# Side-chain replacements in a minibinder against a CBS domain protein

A protein surface that mixes hydrocarbon with polar and charged groups poses a chemical problem: a partner must displace water without leaving buried polar atoms unpaired. Here a 71-residue minibinder faces such a surface, made of helices and loops, on a CBS domain-containing protein from *Neobacillus cucumis*. All structures and binding outcomes below are predictions, with no experimental measurement behind them.

Target sequence: MTTVQDIMSKDVKVCTLHEPVTAAAKIMRDINCGSVPVCEDKKVVGMITDRDIVLNCVADEKNCSSIHCHEIMTSEVITCSPETDAHECARMMSENQIRRIPVVQNGELVGMCAIGDLATVDIHINEAGDALSHISQSLQ

Starting binder sequence: SLTFEEVVERVREIARQAGTMSDVFRDKNGNRVVALWIDLDGEHRLYFFRDDPETGEILVQVFRHPKKYRQ

Predicted complex (target, then binder):
């Protein structure tokens, strides 16, 4: 059984509640992701997404350098534990249509599981053309 | 057999038609991957199509979970 701890990244880039939204945006640009955990004393208290920034800052013509992360973040955060089965983490990503899940242990952020980490778990069907044809037929 | 570029094109078309997500990235070994989020047959599924330079094939991985119904 492969767990989240086996595949997760331990060096997690985060922003804090009182950092400007632009700090989150810079992390998104620098590591090419669409979401950043918002933390207080190593605890995940929110997530801020590129969609949050567009919809709640840019669209309202606000100055993103003077708006703080806590003002636009999502406080309902989908998380998992280091002991979570990698397949369960994949299920959470699939069900919620997300790419990154913070890993929390004893209330503290200890890692990040991203879809790229799941790609290291070996379960193969070996025929891409057949898989794509089946998917297309199922959508009819 | 399909090239990785052809697989990406097919995945993006499927995602557009289904109104869902796809993504292209590299795994830890630098191999190209395209991911597809899709709901099929009462399940939430996440497909990875991975370019394998050692075999020249596109390897397929799927994670599947039944959808929960509301009362």
């Amino acid at each position: 059984m492969t767990t989240v701890q086996d595949i997760m990244s331990k060096d997690v880039k985060v922003c804090t509640l009182h950092e400007p939204v632009t700090a989150a945006a810079k992390i998104m640009r620098d590591i090419n992701c669409g979401s950043v955990p918002v933390c207080e004393d190593k605890k995940v208290v929110g997530m801020i997404t590129d969609r949050d920034i567009v919809l709640n800052c840019v669209a309202d013509e606000k100055n993103c350098s003077s708006i703080h992360c806590h003002e636009i973040m999502t406080s309902e955060v989908i998380t998992c534990s280091p002991e979570t089965d990698a397949h369960e983490c994949a299920r959470m990503m699939s069900e919620n249509q997300i790419r990154r899940i913070p890993v929390v242990q004893n209330g503290e952020l200890v890692g990040m599981c991203a879809i790229g980490d799941l790609a290291t778990v070996d379960i193969h069907i070996n025929e891409a053309g057949d898989a794509l044809s089946h998917i297309s037929q199922s959508l009819q | 057999s399909l090239t990785f570029e052809e697989v990406v094109e097919r995945v993006r078309e499927i995602a557009r038609q289904a109104g869902t997500m796809s993504d292209v990235f590299r795994d830890k070994n630098g191999n190209r991957v395209v991911a597809l989020w899709i709901d099929l047959d009462g399940e939430h599924r996440l497909y990875f199509f991975r370019d394998d330079p050692e075999t020249g094939e596109i390897l397929v991985q799927v994670f599947r979970h039944p959808k929960k119904y509301r009362q």

A script chooses the replacements, and each variant is compared with the parent sequence, the best design up to that point. Replacements are always in the binder, and residues numbered above 71 always belong to the target.

## 1. Positions 61 and 63

The first variant changes glutamine 61 to valine and phenylalanine 63 to arginine, both in strand 4. The starting design has no reliable pose, so neither has assignable contacts. Following these replacements, the modelled complex is less stable, and the parent sequence stays. The variant also lacks a reliable pose, leaving the decline unexplained.

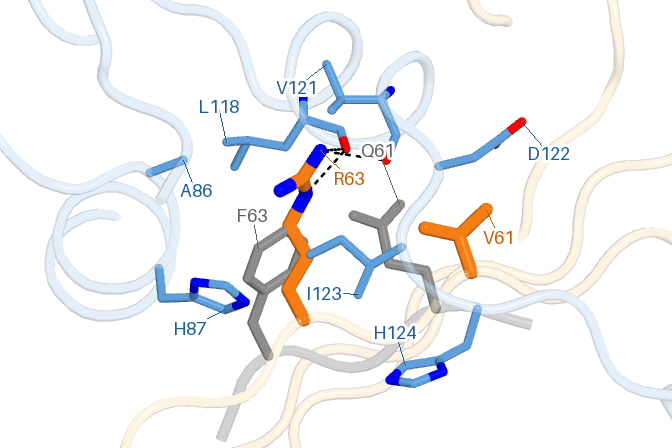
Phenylalanine 63 to arginine and glutamine 61 to valine, with old side chains gray, new ones orange and target residues, including His87, Leu118 and Ile123, blue. Here and below, any dashes link polar atoms that lie close in one sampled model; the text follows the consensus of the predictions, so the two can differ.

## 2. Positions 10, 37, 63 and 65

This variant changes arginine 10 to glutamate, tryptophan 37 to phenylalanine, phenylalanine 63 to tryptophan and histidine 65 to threonine, again without known starting contacts. As a result, predicted affinity is gained, and this becomes the parent sequence.

A defined pose emerges. In helix 1, Glu10 rests against target Leu132; in strand 2, Phe37 covers Met93, Ser94 and Ile115. In strand 4, Thr65 meets His87 and Arg91, while Trp63 lies against Ala86, His87 and Leu118 and hydrogen-bonds to the Leu118 backbone. Burying aromatic rings plausibly helps, but no single replacement can be credited.

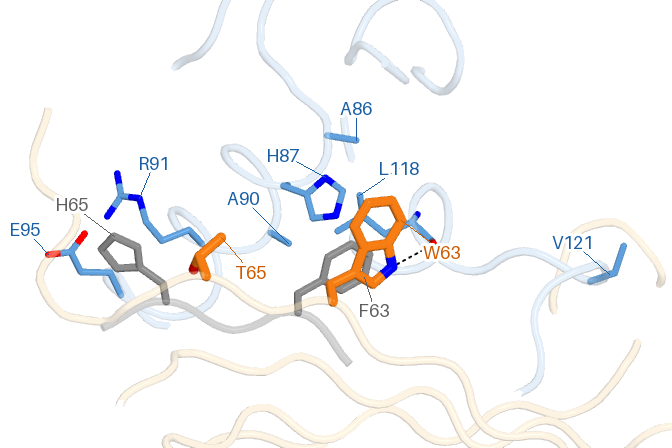
Phenylalanine 63 to tryptophan and histidine 65 to threonine, with target Ala86, His87, Arg91 and Leu118.

## 3. Positions 25, 36, 37 and 40

The replacements are phenylalanine 25 to tyrosine in strand 1, and leucine 36 to methionine, phenylalanine 37 to glutamine and leucine 40 to phenylalanine in strand 2. Phe25 touches target Gly116 and Ala119, both leucines touch Ile135, and Phe37 covers the Met93 patch. Predicted affinity worsens sharply, and the variant is discarded. No dependable pose remains. An amide facing Met93 and Ile115 is one possible cause among several.

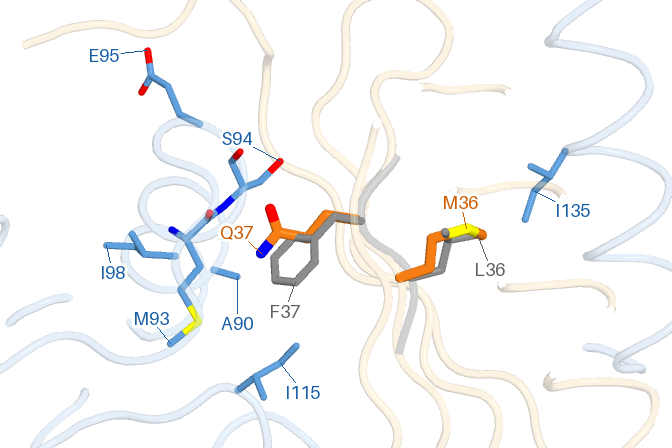
Phenylalanine 37 to glutamine and leucine 36 to methionine, overlaid on the parent pose near target Met93, Ile115 and Ile135.

## 4. Positions 21 and 46

Here the changes are methionine 21 to aspartate and leucine 46 to tyrosine. Met21, in strand 1, lies along target Gln97, Ile98 and Arg99; Leu46, in strand 3, contacts Ile115 and Leu118. With these applied, binding is presumably much reduced, and the parent sequence stands. The model gives no trustworthy pose. Aspartate may be costly to desolvate, or tyrosine too bulky for the leucine's place.

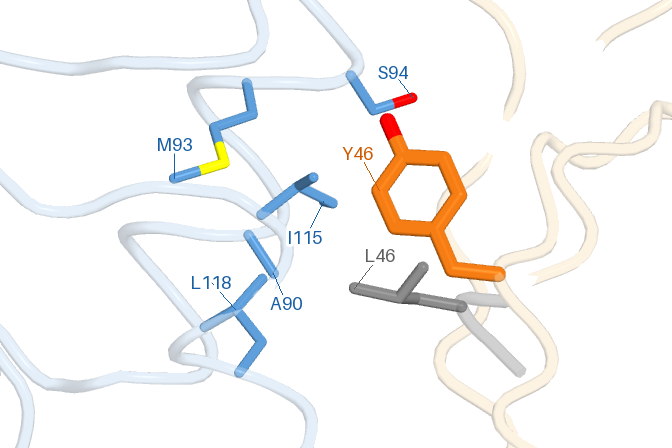
Leucine 46 to tyrosine, with target Met93, Ile115 and Leu118.

## 5. Position 7

The sole replacement is valine 7 to phenylalanine, in helix 1, where valine touches target Leu132. Following this change, the modelled complex is about equally stable, so valine is retained. The ring reaches Ala128 as well as Leu132, and binder Ile14 gains contact with Leu132. Binder Phe49, however, leaves Leu132 and Val60 leaves Asn126, so gains and losses may cancel.

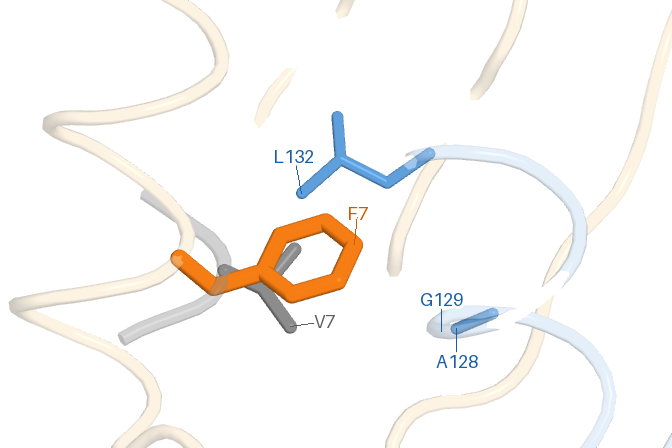
Valine 7 to phenylalanine, with target Ala128, Gly129 and Leu132.

## 6. Positions 10 and 48

This variant changes glutamate 10 to glycine and phenylalanine 48 to tyrosine. Glu10 touches target Leu132, while Phe48, in strand 3, sits on Ile115, Leu118 and Ala119. As a result, much predicted affinity is lost, and neither change is kept. The pose becomes uncertain. Glycine could weaken the helix, and tyrosine could bury an unpaired hydroxyl.

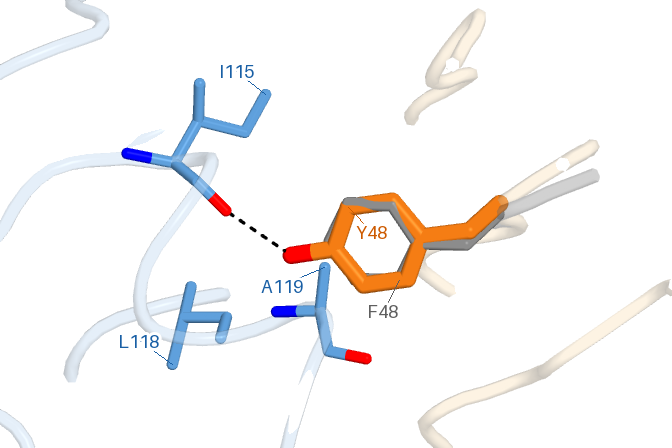
Phenylalanine 48 to tyrosine, with target Ile115, Leu118 and Ala119.

## 7. Positions 11, 20, 21 and 61

The replacements are valine 11 to aspartate, threonine 20 to asparagine, methionine 21 to isoleucine and glutamine 61 to histidine. Val11 grazes target Leu132, Thr20 grazes Gln97, and Met21 runs from Gln97 to Arg99. Gln61 touches Ile123 and hydrogen-bonds to the Leu118 backbone. Predicted affinity worsens greatly, leaving the parent sequence in place. Without a reliable pose the cause is unclear, although histidine may not reproduce glutamine's hydrogen bond.

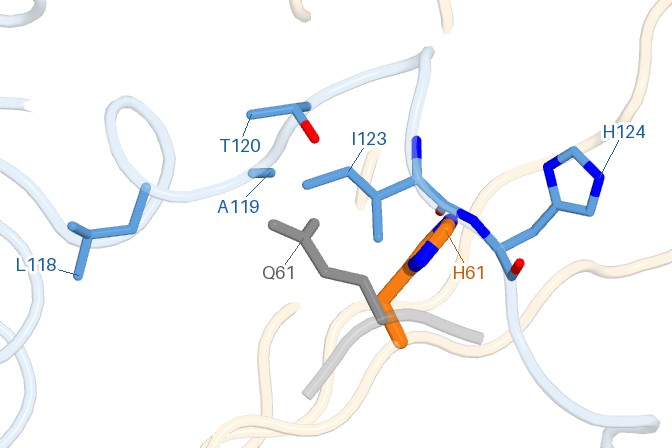
Glutamine 61 to histidine, overlaid on the parent pose near target Leu118, Ala119 and Ile123.

## 8. Position 35

The single change is alanine 35 to phenylalanine, in strand 2, where the methyl group touches target Ile115. With it applied, binding is presumably much enhanced, and the variant becomes the parent sequence.

The ring contacts both Ile115 and Arg99. Binder Thr20 and the Met21 backbone form hydrogen bonds to Gln97, which Phe37 now touches too, although some contacts disappear, including a hydrogen bond from the Ser22 backbone to Arg99. Phenylalanine probably fills space that alanine leaves empty, and an aromatic face suits both isoleucine's hydrocarbon and arginine's long, flat-ended side chain.

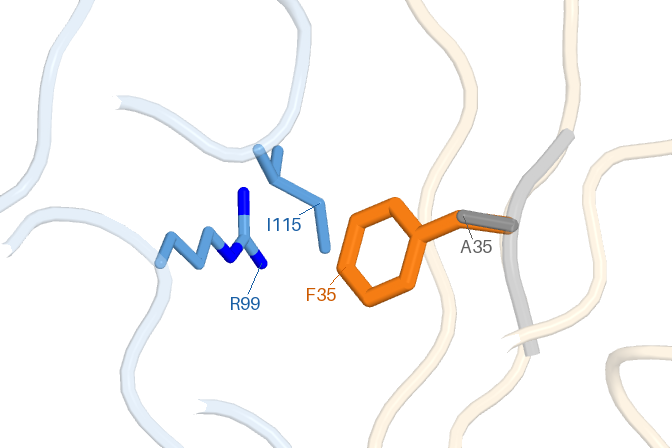
Alanine 35 to phenylalanine, with target Arg99 and Ile115.

## 9. Positions 21, 46, 47 and 49

This variant changes methionine 21 to phenylalanine, leucine 46 to valine, tyrosine 47 to aspartate and phenylalanine 49 to leucine. Met21 contacts target Gln97 and Arg99. In strand 3, Leu46 meets Ile115 and Leu118, Tyr47 meets Ile135, and Phe49 meets Ala128, Ala131 and Leu132. Following these replacements, the modelled complex is far less stable, and none is kept. No credible pose is found, perhaps because shrinking much of strand 3 removes nonpolar packing.

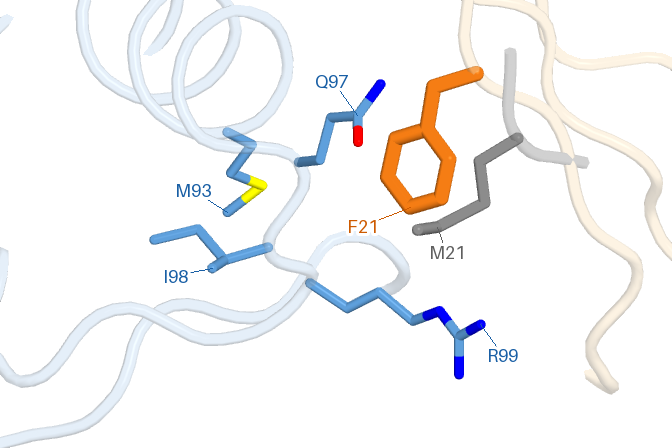
Methionine 21 to phenylalanine, with target Met93, Gln97, Ile98 and Arg99.

## 10. Positions 10 and 37

The replacements are glutamate 10 to glutamine and phenylalanine 37 to tryptophan. Glu10 touches target Leu132; Phe37 touches Met93, Ser94, Gln97 and Ile115. As a result, predicted affinity falls steeply, and the parent sequence is retained. Gln10 still meets Leu132, but Trp37 loses Gln97, as do the hydrogen bonds from binder Thr20 and Met21. The larger ring may disturb this corner, though the lost charge could also matter.

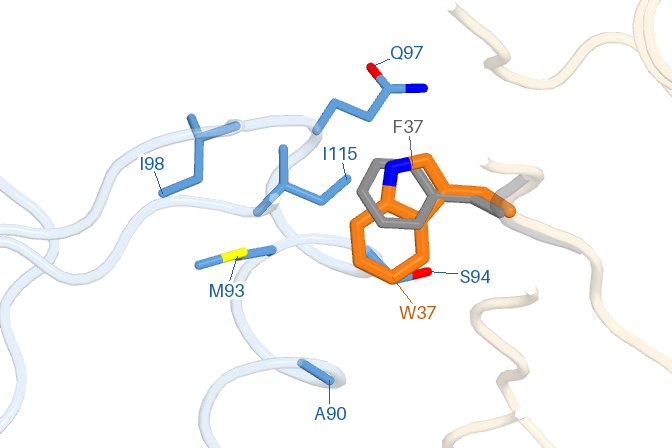
Phenylalanine 37 to tryptophan, with target Met93, Ser94, Gln97 and Ile115.

## 11. Positions 35, 37, 50 and 57

Here the changes are phenylalanine 35 to tyrosine, phenylalanine 37 to valine, arginine 50 to glutamine and glutamate 57 to proline. The rings share target Ile115, Arg50 hydrogen-bonds to the Thr120 backbone, and Glu57 has no persistent contact. Predicted affinity worsens greatly, and the variant is dropped.

Tyr35 keeps Ile115 and hydrogen-bonds to Arg99, and Pro57 makes a backbone hydrogen bond with Ala128. Val37, however, reaches only Ser94, and Gln50 has no stable partner. The new bonds apparently fail to repay these losses.

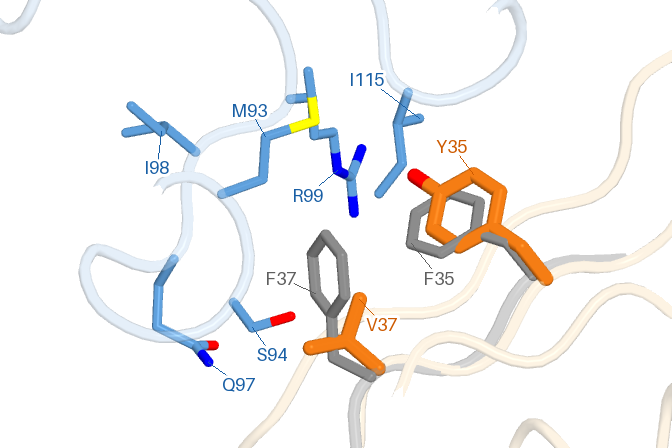
Phenylalanine 37 to valine and phenylalanine 35 to tyrosine, with target Met93, Ser94, Arg99 and Ile115.

## 12. Positions 35 and 37

This variant changes phenylalanine 35 to aspartate and phenylalanine 37 to threonine, at rings that together cover target Met93, Ser94, Gln97, Arg99 and Ile115. With both applied, binding is presumably much reduced, so the phenylalanines stay. The pose is no longer well defined. Two short polar side chains probably cannot cover the same hydrocarbon surface.

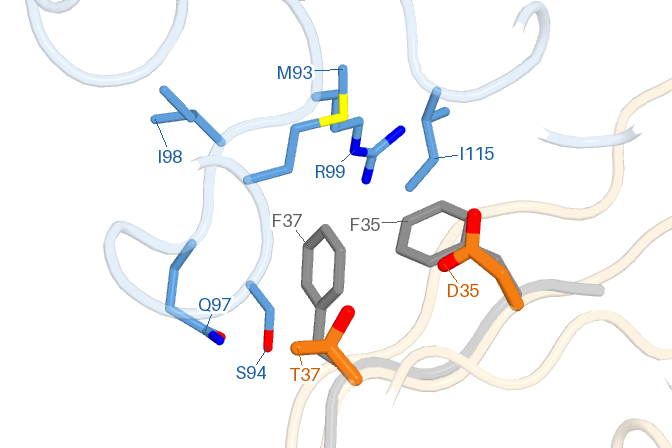
Phenylalanine 37 to threonine and phenylalanine 35 to aspartate, overlaid on the parent pose near target Met93, Arg99 and Ile115.

## 13. Positions 38 and 45

The replacements are isoleucine 38 to leucine, in strand 2, and arginine 45 to histidine, in strand 3. Ile38 only brushes target Ser94, Ile135 and Leu139; Arg45 brushes Ser94 and His134. Following these changes, the modelled complex is more stable, and this becomes the parent sequence.

Leu38 settles against Ile135, while His45 has no lasting contact. Binder His44 now touches Ser94 and hydrogen-bonds to Glu95, and Val60 pairs backbone to backbone with Asn126. Some contacts go, including that of Leu40 with Ile135. Leucine's different branching may improve the fit, but the two replacements are not separated.

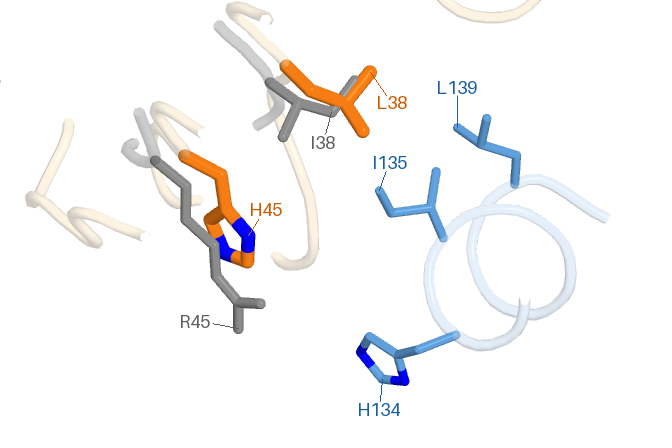
Isoleucine 38 to leucine and arginine 45 to histidine, with target His134, Ile135 and Leu139.

## 14. Positions 40 and 58

This variant changes leucine 40 to glutamine and isoleucine 58 to glutamate. Leu40 contacts target Ser138 and Leu139, and Ile58, in strand 4, contacts Ala128. As a result, much predicted affinity is lost, and neither is carried forward. Gln40 hydrogen-bonds to Ser138 but leaves Leu139, Glu58 stays against Ala128, and the Val60 backbone bond to Asn126 disappears. Polar groups seem poor substitutes for hydrocarbon at one or both positions.

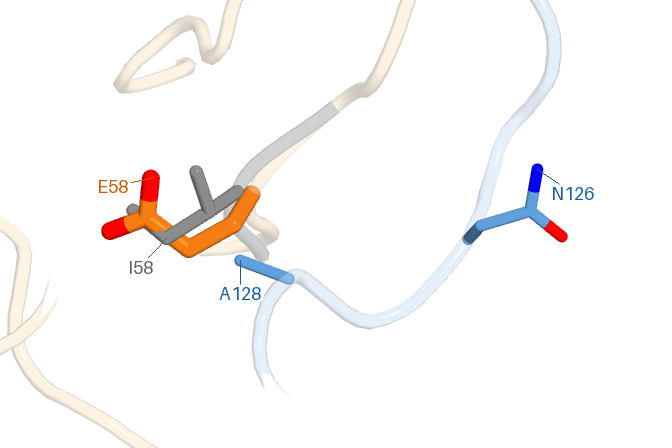
Isoleucine 58 to glutamate, with target Asn126 and Ala128.

## 15. Position 37

The only replacement is phenylalanine 37 to tryptophan, on target Met93, Ser94, Gln97 and Ile115. Predicted affinity worsens, and phenylalanine is kept. Trp37 trades Ser94 for Ile98, binder Thr20 loses its hydrogen bond to Gln97, and Met21 leaves Gln97 and Arg99. This isolated change suggests that the larger ring displaces its neighbours, consistent with variant 10 and with the reverse replacement in variant 2.

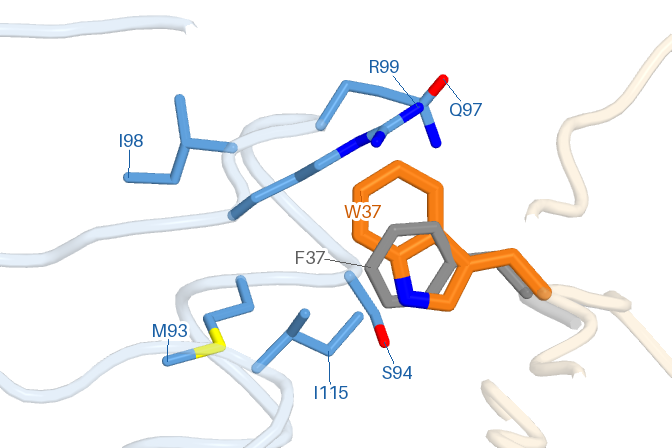
Phenylalanine 37 to tryptophan, with target Met93, Gln97, Ile98 and Arg99.

## 16. Positions 35, 37, 48 and 63

The changes are phenylalanine 35 to alanine, phenylalanine 37 to tryptophan, phenylalanine 48 to leucine and tryptophan 63 to phenylalanine. The phenylalanines all touch target Ile115, while Trp63 spans Ala86, His87, Ala90, Leu118 and Val121. With these applied, binding is presumably much reduced, and the parent sequence stands.

Ala35 scarcely reaches Ile115, Trp37 loses Met93 and Gln97 while gaining Arg99, Leu48 loses Ala119, and Phe63 loses Ala86 and His87. Thinner packing probably explains the decline, and the changes at 35 and 37 each oppose a preference already seen in isolation.

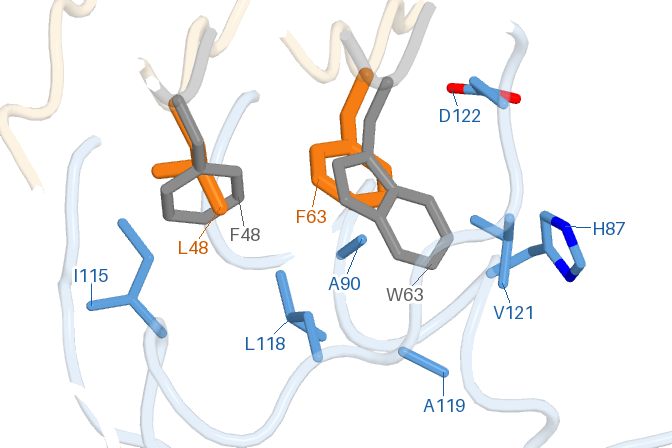
Tryptophan 63 to phenylalanine and phenylalanine 48 to leucine, with target His87, Ile115, Leu118 and Ala119.

## 17. Positions 7, 10, 35 and 63

This variant changes valine 7 to tryptophan, glutamate 10 to valine, phenylalanine 35 to aspartate and tryptophan 63 to phenylalanine. Val7 and Glu10 touch target Leu132, Phe35 touches Arg99 and Ile115, and Trp63 covers the patch around Ala90. Following these replacements, the modelled complex is less stable, and none is adopted.

Trp7 adds Ala128, Val10 keeps Leu132, and Phe63 loses Ala86. Asp35 still touches Ile115 and forms a salt bridge with Arg99, but binder Asp23 loses its own bridge to that arginine. The ion pair thus seems merely relocated, at the cost of a ring.

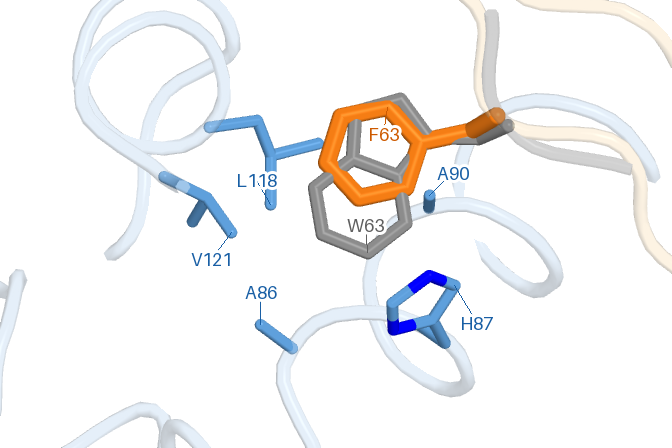
Tryptophan 63 to phenylalanine, with target Ala86, His87, Ala90, Leu118 and Val121.

## What the target asks of a binder

The best design is variant 13, which combines its replacements with those of variants 2 and 8. It has a well-defined modelled interface and is predicted to bind far better than the starting design.

Final binder sequence: SLTFEEVVEEVREIARQAGTMSDVFRDKNGNRVVFLFLDLDGEHHLYFFRDDPETGEILVQVWRTPKKYRQ

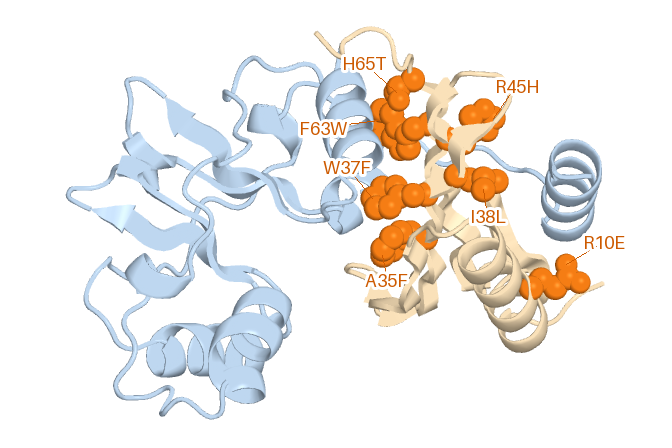
The final complex, with the target pale blue, the binder pale orange and side chains that differ from the start as orange spheres.

The predictions favor a nonpolar sheet face centred on target Ile115 and Leu118, supplied by binder Phe35, Phe37, Leu46 and Phe48. Single replacements support phenylalanine over alanine at 35 and over tryptophan at 37. Other preferences rest on combined changes and modelled contacts: tryptophan at 63 to span Ala86 through Val121's neighbourhood, and nonpolar packing from Leu38, Leu40, Tyr47, Phe49 and Ile58 along the target helix running from Ala128 to Leu139.

Polar groups appear most useful where they have a partner without displacing that packing. Binder Thr20 pairs with Gln97, Asp23 with Arg99 and His44 with Glu95, while Arg50, Gln61 and the Val60 backbone bond to the target's main chain.

The predictions disfavor variants that put small or polar residues in place of the central rings, even when a hydrogen bond or salt bridge results. Nor do they reward bulk for its own sake: a larger side chain helps at 35, changes little at 7 and is detrimental at 37.